# A minibinder against a Leuconostoc PemK/MazF toxin

Our target was a PemK/MazF family toxin from a type II toxin-antitoxin system of Leuconostoc: MADSNKISHMRRWGNRKITLQREYEADCRSTDNKNVLQGGIYNVNFGTNLGKEVDKNRPAIVVSNQQFNNRKNGLIVVAPLTGTLVLKKNGYPKYDYHFVLKKNDYNFLEKDSTIEFNHVRSVSSKRIDSENPYGFVDPSTLNAILDKFKRFFR

We began with this minibinder of 76 residues: MSREEEIVRRIFRRVSGFSEEELEELADQVEAIADFDPKTREKAIDHVAKRYSRVDRERMKRALREAVREVRELRQ

Structure prediction before any mutation:
Amino acid sequence: MADSNKISHMRRWGNRKITLQREYEADCRSTDNKNVLQGGIYNVNFGTNLGKEVDKNRPAIVVSNQQFNNRKNGLIVVAPLTGTLVLKKNGYPKYDYHFVLKKNDYNFLEKDSTIEFNHVRSVSSKRIDSENPYGFVDPSTLNAILDKFKRFFR
Amino acid sequence: MSREEEIVRRIFRRVSGFSEEELEELADQVEAIADFDPKTREKAIDHVAKRYSRVDRERMKRALREAVREVRELRQ
Repeated sequence: MADSNKISHMRRWGNRKITLQREYEADCRSTDNKNVLQGGIYNVNFGTNLGKEVDKNRPAIVVSNQQFNNRKNGLIVVAPLTGTLVLKKNGYPKYDYHFVLKKNDYNFLEKDSTIEFNHVRSVSSKRIDSENPYGFVDPSTLNAILDKFKRFFR
Repeated sequence: MSREEEIVRRIFRRVSGFSEEELEELADQVEAIADFDPKTREKAIDHVAKRYSRVDRERMKRALREAVREVRELRQ
């Protein structure tokens, strides 16, 4: 009996997760955890998850503060980017949990992109597939992102 | 306090009157930058320098480069 495409991807991701966990266990005896910088946008492997959860490799912004990022436990908090824009007629985001980054402001993006706060999650740094960030969000924009993120939870 | 944080604090106390909170932030950022490759280090240094805009950008970048260099030397 043949599995659906998503179930097949889930099975392959299961095998990949085992490999990543073995690598994590081998690295625990060293200080060689990958470091990230808050405001950096990285290629993150979200794997294959349930329903409408984010899957696959996506660019994602590191939103956790730097003290948290530098902990030895290898956890970071990220929000994924999507190339899909859902806008009002006036050009602003339709949803309060979206923040748009313009390609004209961030030329490392292929196109205008949306940060989706509703998909924020803690991930292992082992999910970071890029050796380096694609680039950084400038400080004033980063503060606006973090302020909107704070309001998302209030 | 780690030896890396001590390096960062020494260097940045000579640059400006940073608060203790700011020195902690700078140390955390320098420690992360020290792991990047050379091209990414320069981009990250510029990013961090922009966060402390009350200090001259080039002076801030020189201090960050010094701090990153000393931290990398300590790790060798």

At the starting site, the binder's helix 2 lay against the target's Asn35, Leu37, Gln66, Gln67 and Asn70. A short binder loop reached the target's Asn132 and Pro133, and helix 3 ran across its Phe136 and Pro139. The surface thus mixed polar amides with hydrophobic side chains.

Every structure and every effect on binding was computed, and none was measured. Each mutant was built from, and compared with, the best design up to that point, which we called the reference.

## The turn between helices 2 and 3

The first mutant was Asp35→Leu + Asp37→Asn. The binder's Asp35 had rested on the target's Asn35, and its Asp37 had hydrogen-bonded to the target's Asn132. With this pair built in, the target was predicted to find the binder an essentially unchanged partner, and the reference stayed. The pose, however, was different: the new leucine met target Pro59, and the asparagine bonded to the backbone at target Asn107 and Phe108. We therefore learned little about the original site.

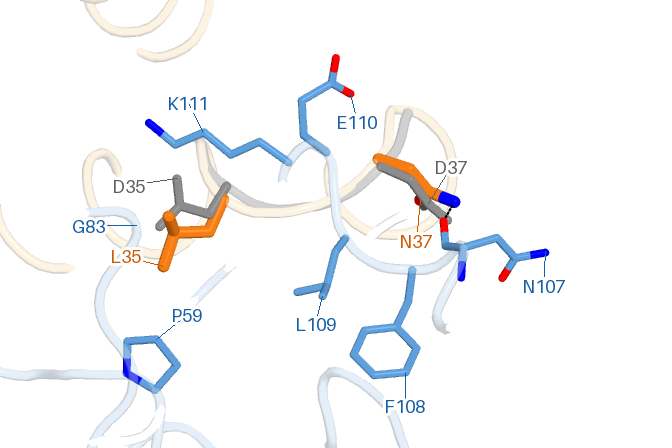
Asp35→Leu + Asp37→Asn near target Pro59, Asn107 and Phe108, with the old binder laid onto the new pose, old side chains in gray, new ones in orange and target residues in blue. Dashes in these pictures mark polar contacts in a single prediction; some don't hold up in repeat predictions, and the text doesn't count them.

In Asp35→Asn + Phe36→Arg, the same aspartate changed along with a phenylalanine that had sat on target Leu37 and Pro133. The substitutions sharply reduced predicted affinity, and no reliable pose emerged. A charged arginine probably suited that hydrophobic patch poorly, though the asparagine may have contributed.

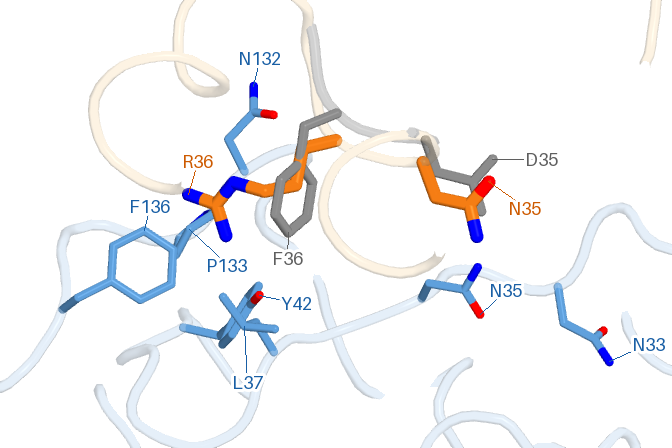
Asp35→Asn + Phe36→Arg laid onto the earlier pose, near target Asn35, Leu37 and Pro133.

## Helix 3 and its neighbours

Next came Gln29→Met + His47→Tyr. The glutamine had touched target Leu37 and Gln66, while the histidine had lain on target Leu37 and Phe136 and bonded to the backbone of Gln38. According to the prediction, the pair made the binder far better at holding the target, and it became the reference.

Those contacts persisted, the tyrosine also reached target Pro139, and binder Asp28 gained a hydrogen bond and packing with target Asn70. The larger ring plausibly covered more hydrophobic surface, and methionine may have suited the target's leucine, but their shares could not be separated.

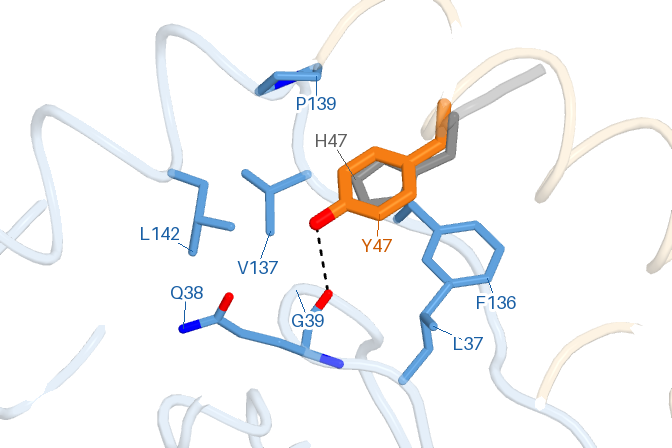
His47→Tyr among target Leu37, Gln38, Phe136 and Pro139.

We then examined Asp35→Pro + Ala44→Met. The aspartate had only grazed target Lys34 and Asn35, and the alanine had sat against target Phe136. Predicted binding was greatly diminished, and the binder could not be placed with confidence. Proline may have distorted the end of helix 2, or methionine may have overfilled the alanine's space.

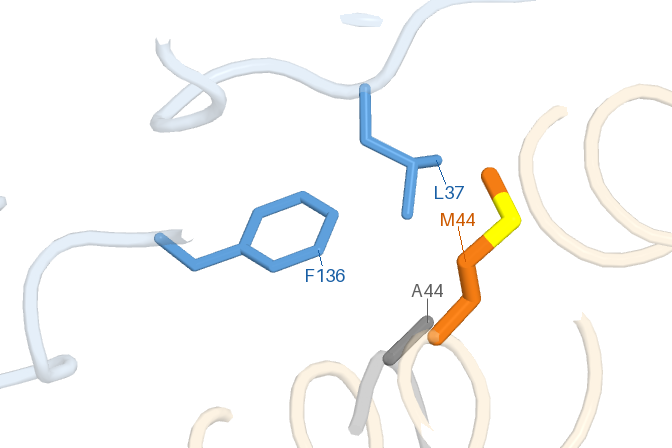
Ala44→Met beside target Leu37 and Phe136.

Lys43→Glu reversed the charge of a helix 3 residue that had just brushed target Phe136. This binder was predicted to be on par with the reference, which we kept. Glutamate made equally faint contact, suggesting that charge mattered little here.

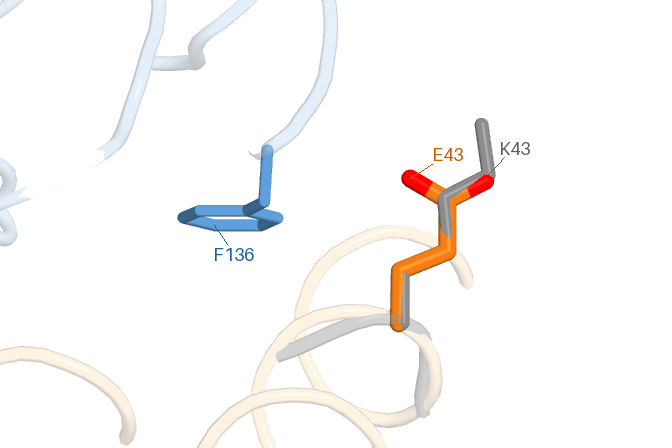
Lys43→Glu beside target Phe136.

Asp37→His replaced the loop residue that had hydrogen-bonded to target Asn132. With it in place, the target was expected to find the binder a looser partner. Histidine merely skimmed target Glu131 and Asn132, and the lost bond apparently outweighed a new contact between binder Ile33 and target Leu37.

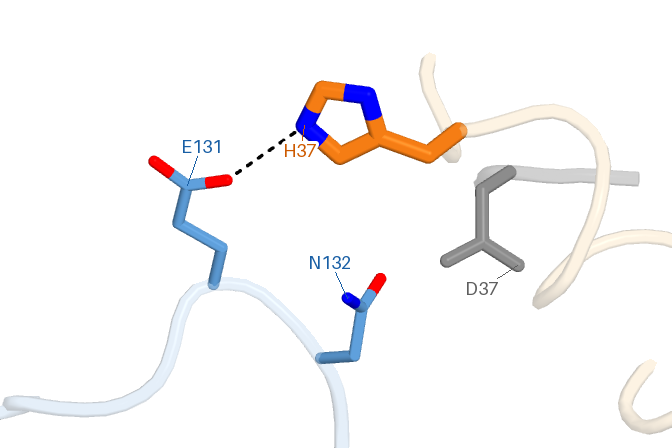
Asp37→His near target Glu131 and Asn132.

Glu31→Leu + Tyr47→His changed a glutamate that had scarcely reached target Asn70, and the tyrosine spanning target Leu37, Phe136 and Pro139. The substitutions reduced computed affinity. Leucine made little contact. Histidine bonded to the backbone of target Gln38 and Val137 but packed only against Phe136, and several contacts elsewhere disappeared. Hydrophobic coverage seemed to count for more than an added hydrogen bond, although the leucine could have shared the blame.

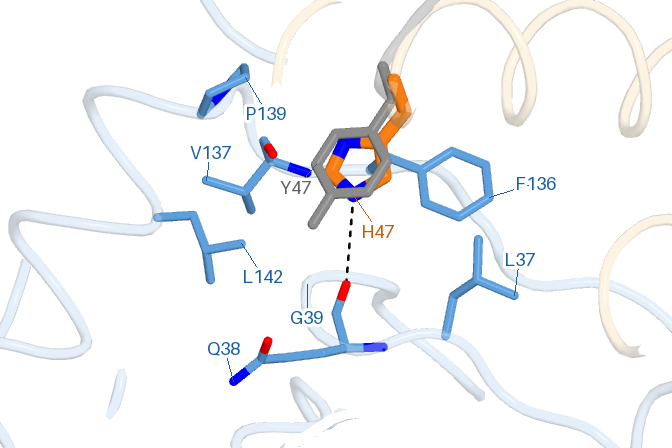
Tyr47→His among target Gln38, Phe136, Val137 and Pro139.

Thr40→Ser + Tyr47→Leu altered that tyrosine again, together with a threonine that had leaned on target Asn132 and Pro133. By the prediction, this left the binder far worse at holding the target, with no dependable pose. Leucine may have been unable to replace a broad aromatic ring, but this mutant alone could not clear the serine.

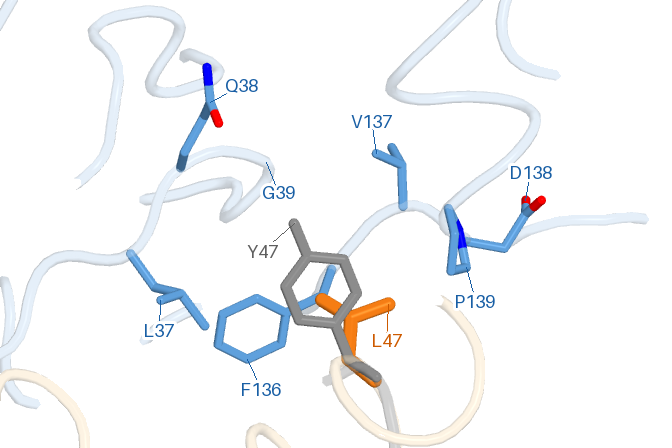
Tyr47→Leu near target Leu37, Phe136 and Pro139.

## The loop and the helices on either side

Here we looked at Phe36→Asn + Thr40→Asn. The phenylalanine had nestled among target Asn35, Leu37, Pro133 and Phe136, with the threonine against target Asn132 and Pro133. Modelled binding fell steeply, and the pose became uncertain. The polar amides probably could not supply the nonpolar packing around the target's proline.

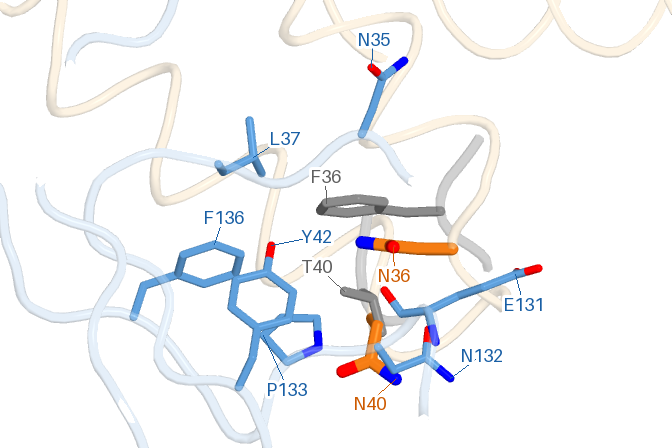
Phe36→Asn + Thr40→Asn near target Leu37, Asn132, Pro133 and Phe136.

Asp37→Tyr + Arg51→Asn removed the aspartate bonded to target Asn132 and an arginine that had bonded to target Gln38 and touched Pro139. The prediction was a much poorer binder than the reference. There was no trustworthy pose to inspect, but disturbing hydrogen bonds at both ends of helix 3 was a plausible cause.

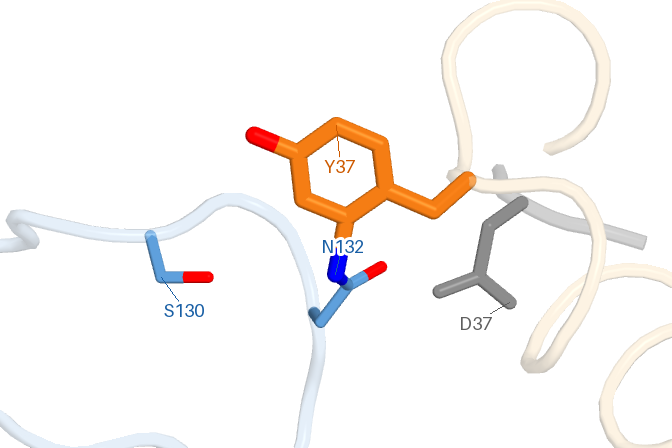
Asp37→Tyr near target Ser130 and Asn132.

Ala44→Leu + Tyr47→Val enlarged one side chain on target Phe136 and shrank another, which had also covered target Leu37 and Pro139. Given these mutations, the target was predicted to find the binder a far looser partner, without a well-defined pose. Crowding at binder position 44, lost coverage at 47, or both could have been responsible.

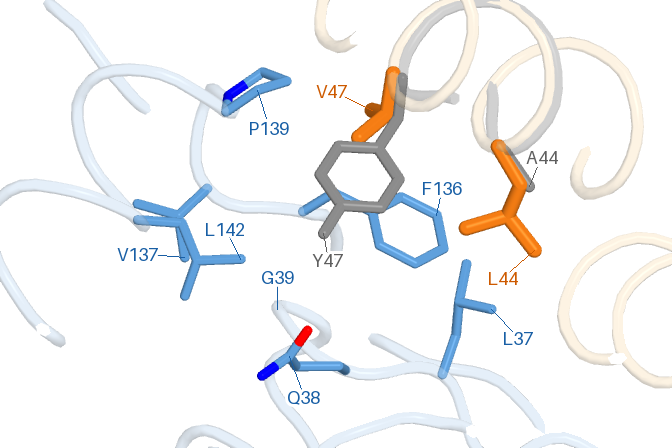
Ala44→Leu + Tyr47→Val laid onto the earlier pose, near target Leu37, Phe136 and Pro139.

Glu31→Asp + Phe36→Tyr shortened the acid at the fringe of target Asn70 and added a hydroxyl to the ring lying on target Asn35, Leu37, Pro133 and Phe136. The substitutions enhanced predicted affinity, and this mutant became the reference.

The aspartate formed a salt bridge with target Arg71 and a hydrogen bond with target Asn35. The tyrosine kept only target Pro133 from the old packing but bonded to target Tyr42. Binder Asp28, meanwhile, left target Gln66 and Asn70 for Asn35. Either new residue's polar contacts could have explained the gain.

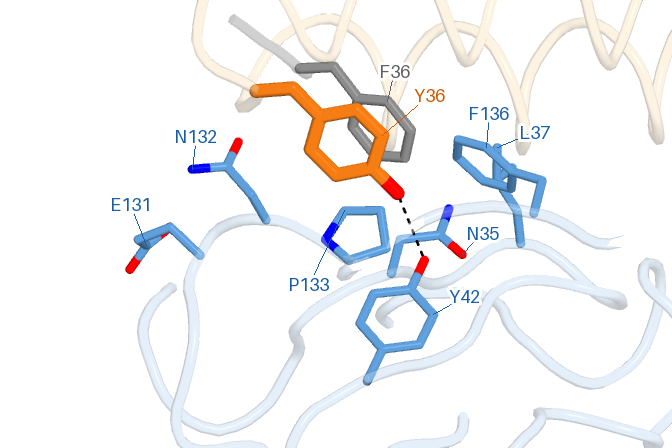
Phe36→Tyr near target Leu37, Tyr42 and Pro133.

In Ala32→His + Arg51→Tyr, the alanine had been tucked against target Asn35, Val36 and Leu37, and the arginine had bonded to target Gln38. According to the calculation, the binder became far worse at holding the target, and no convincing pose remained. Histidine may have lacked room against that target loop, while tyrosine may have forfeited the arginine's bond.

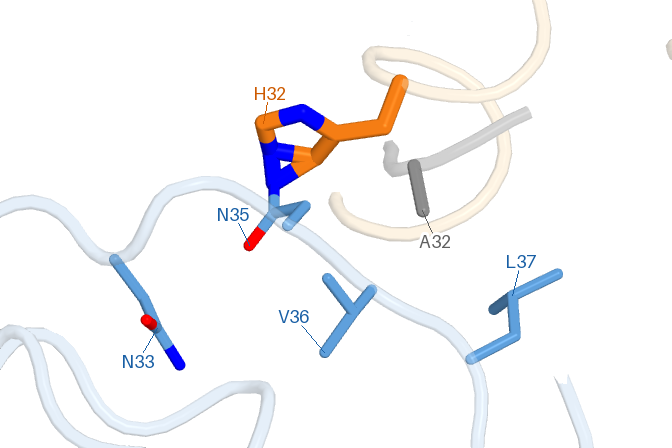
Ala32→His against target Asn35, Val36 and Leu37.

We next considered Met29→Gln + Tyr36→Phe, which restored two starting residues. The methionine had touched target Leu37 and Gln66, and the tyrosine had engaged target Tyr42 and Pro133. Predicted binding was diminished. Glutamine kept the same neighbours and phenylalanine regained its broader packing, but the bond to target Tyr42 vanished, as did that between binder Asp31 and target Asn35. This hinted that the hydroxyl was useful, without excluding a role for methionine.

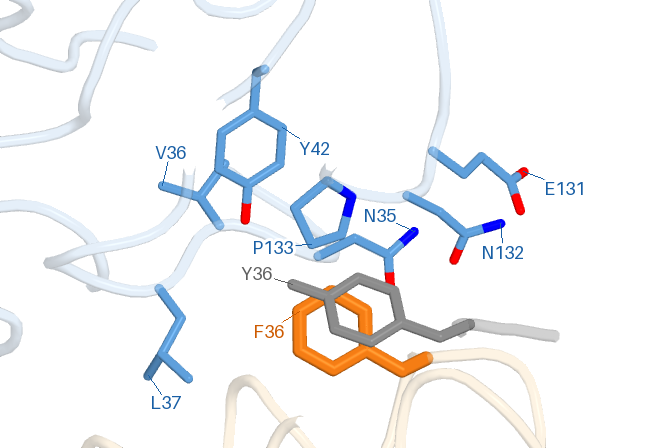
Tyr36→Phe near target Asn35, Leu37, Tyr42 and Pro133.

## Along helix 2 and across to helix 3

Asp28→Leu changed a residue whose remaining contact had been a bond from its backbone to target Asn35. The result was predicted to be a better binder than the reference, and took its place. Leucine kept that bond and settled against target Gln66, Gln67 and Asn70. Binder Asp31 added a backbone bond to target Arg71, and binder Tyr47 regained target Leu37. This gain belonged to a single mutation, probably because even polar side chains offer carbon stems for a leucine to rest on.

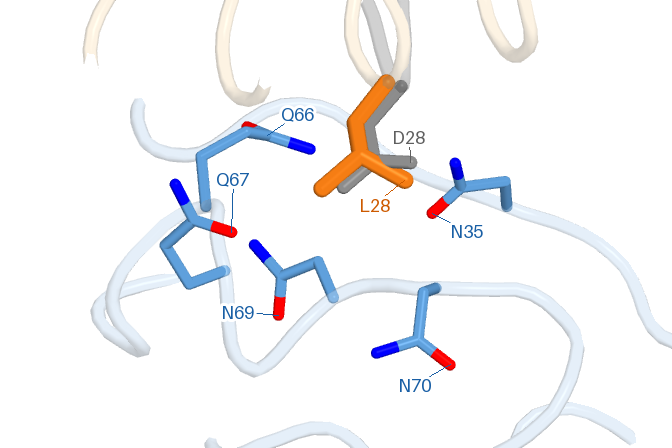
Asp28→Leu among target Asn35, Gln66, Gln67 and Asn70.

Glu25→Asp + Leu28→Phe exchanged that leucine and shortened a glutamate that had lain on target Gln66. With both introduced, the target was expected to find the binder a much looser partner. Yet phenylalanine kept the leucine's neighbours, and aspartate added a bond to target Gln67. Only the backbone bond from binder Asp31 to target Arg71 was lost, so the contacts did not explain so large a drop.

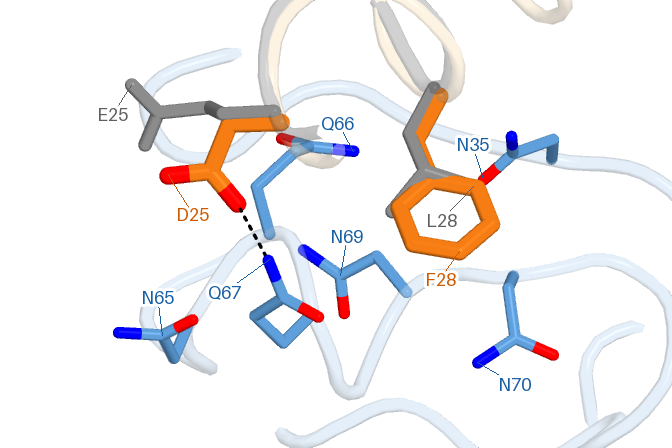
Glu25→Asp + Leu28→Phe near target Gln66, Gln67 and Asn70.

Glu21→Met lay earlier in helix 2, where the binder's backbone had bonded to target Gln67. The substitution was about neutral for predicted affinity and was not retained. The bond survived, presumably because it did not depend on the side chain.

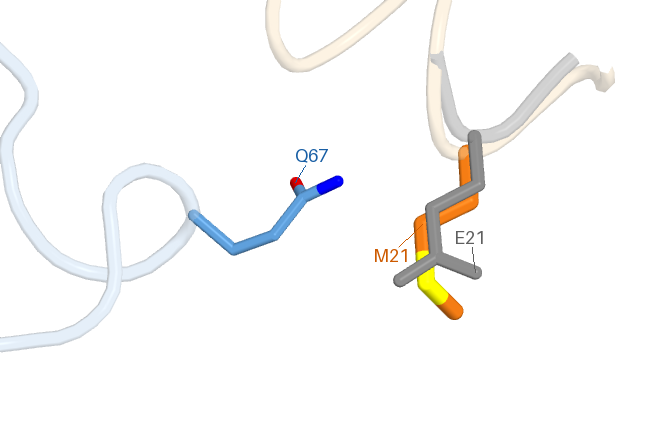
Glu21→Met beside target Gln67.

Thr40→Ser removed a methyl group from the residue resting on target Asn132 and Pro133. The prediction made the binder about as good at holding the target as before, and the reference stood. Serine kept only the asparagine contact, while binder Tyr36 reached target Glu131 and binder Lys43 met target Phe136. That tolerance pointed to the leucine as the likelier problem in Thr40→Ser + Tyr47→Leu, although the reference had since changed.

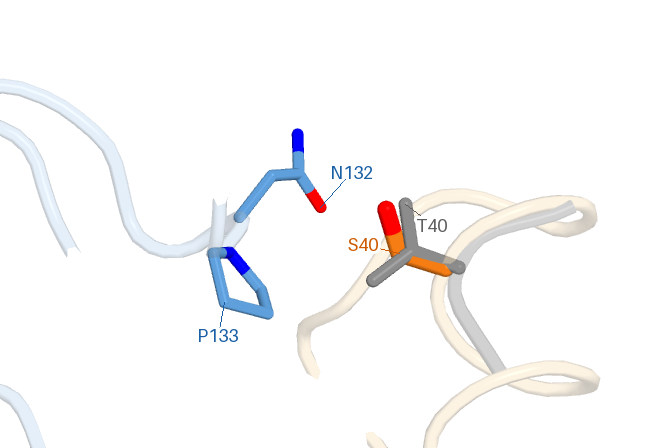
Thr40→Ser beside target Asn132 and Pro133.

## The whole interface

The best design carried Asp28→Leu + Gln29→Met + Glu31→Asp + Phe36→Tyr + His47→Tyr. It had a confidently modelled interface and was predicted to bind far better than the starting design.

Its sequence was: MSREEEIVRRIFRRVSGFSEEELEELALMVDAIADYDPKTREKAIDYVAKRYSRVDRERMKRALREAVREVRELRQ

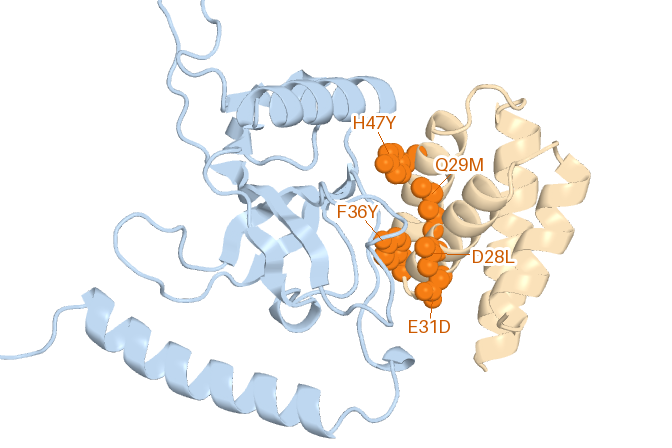
The final complex, with the target in pale blue, the binder in pale orange and the side chains that differ from the start as orange spheres.

So what did this target want? On binder helix 3, the predictions favored tyrosine at 47, spanning target Leu37, Phe136 and Pro139. On helix 2, they favored leucine at 28 against target Gln66, Gln67 and Asn70, methionine at 29 beside target Leu37, and aspartate at 31 facing target Arg71. In the binder's loop, they favored hydrogen bonding from tyrosine at 36 to target Tyr42, and from aspartate at 37 to target Asn132. Of the retained mutations, only the leucine was tested alone.

The predictions tolerated methionine at binder position 21, serine at 40 and glutamate at 43, but disfavored histidine at 37. On the less certain evidence of paired mutations, they also argued against enlarging the binder's alanines at 32 and 44, giving up its rings at 36 and 47, replacing its Arg51, putting proline at 35, or combining aspartate at 25 with phenylalanine at 28. Overall, they favored broad cover of the hydrophobic patch, small residues where the helices pressed close, and well-placed polar partners around the edge.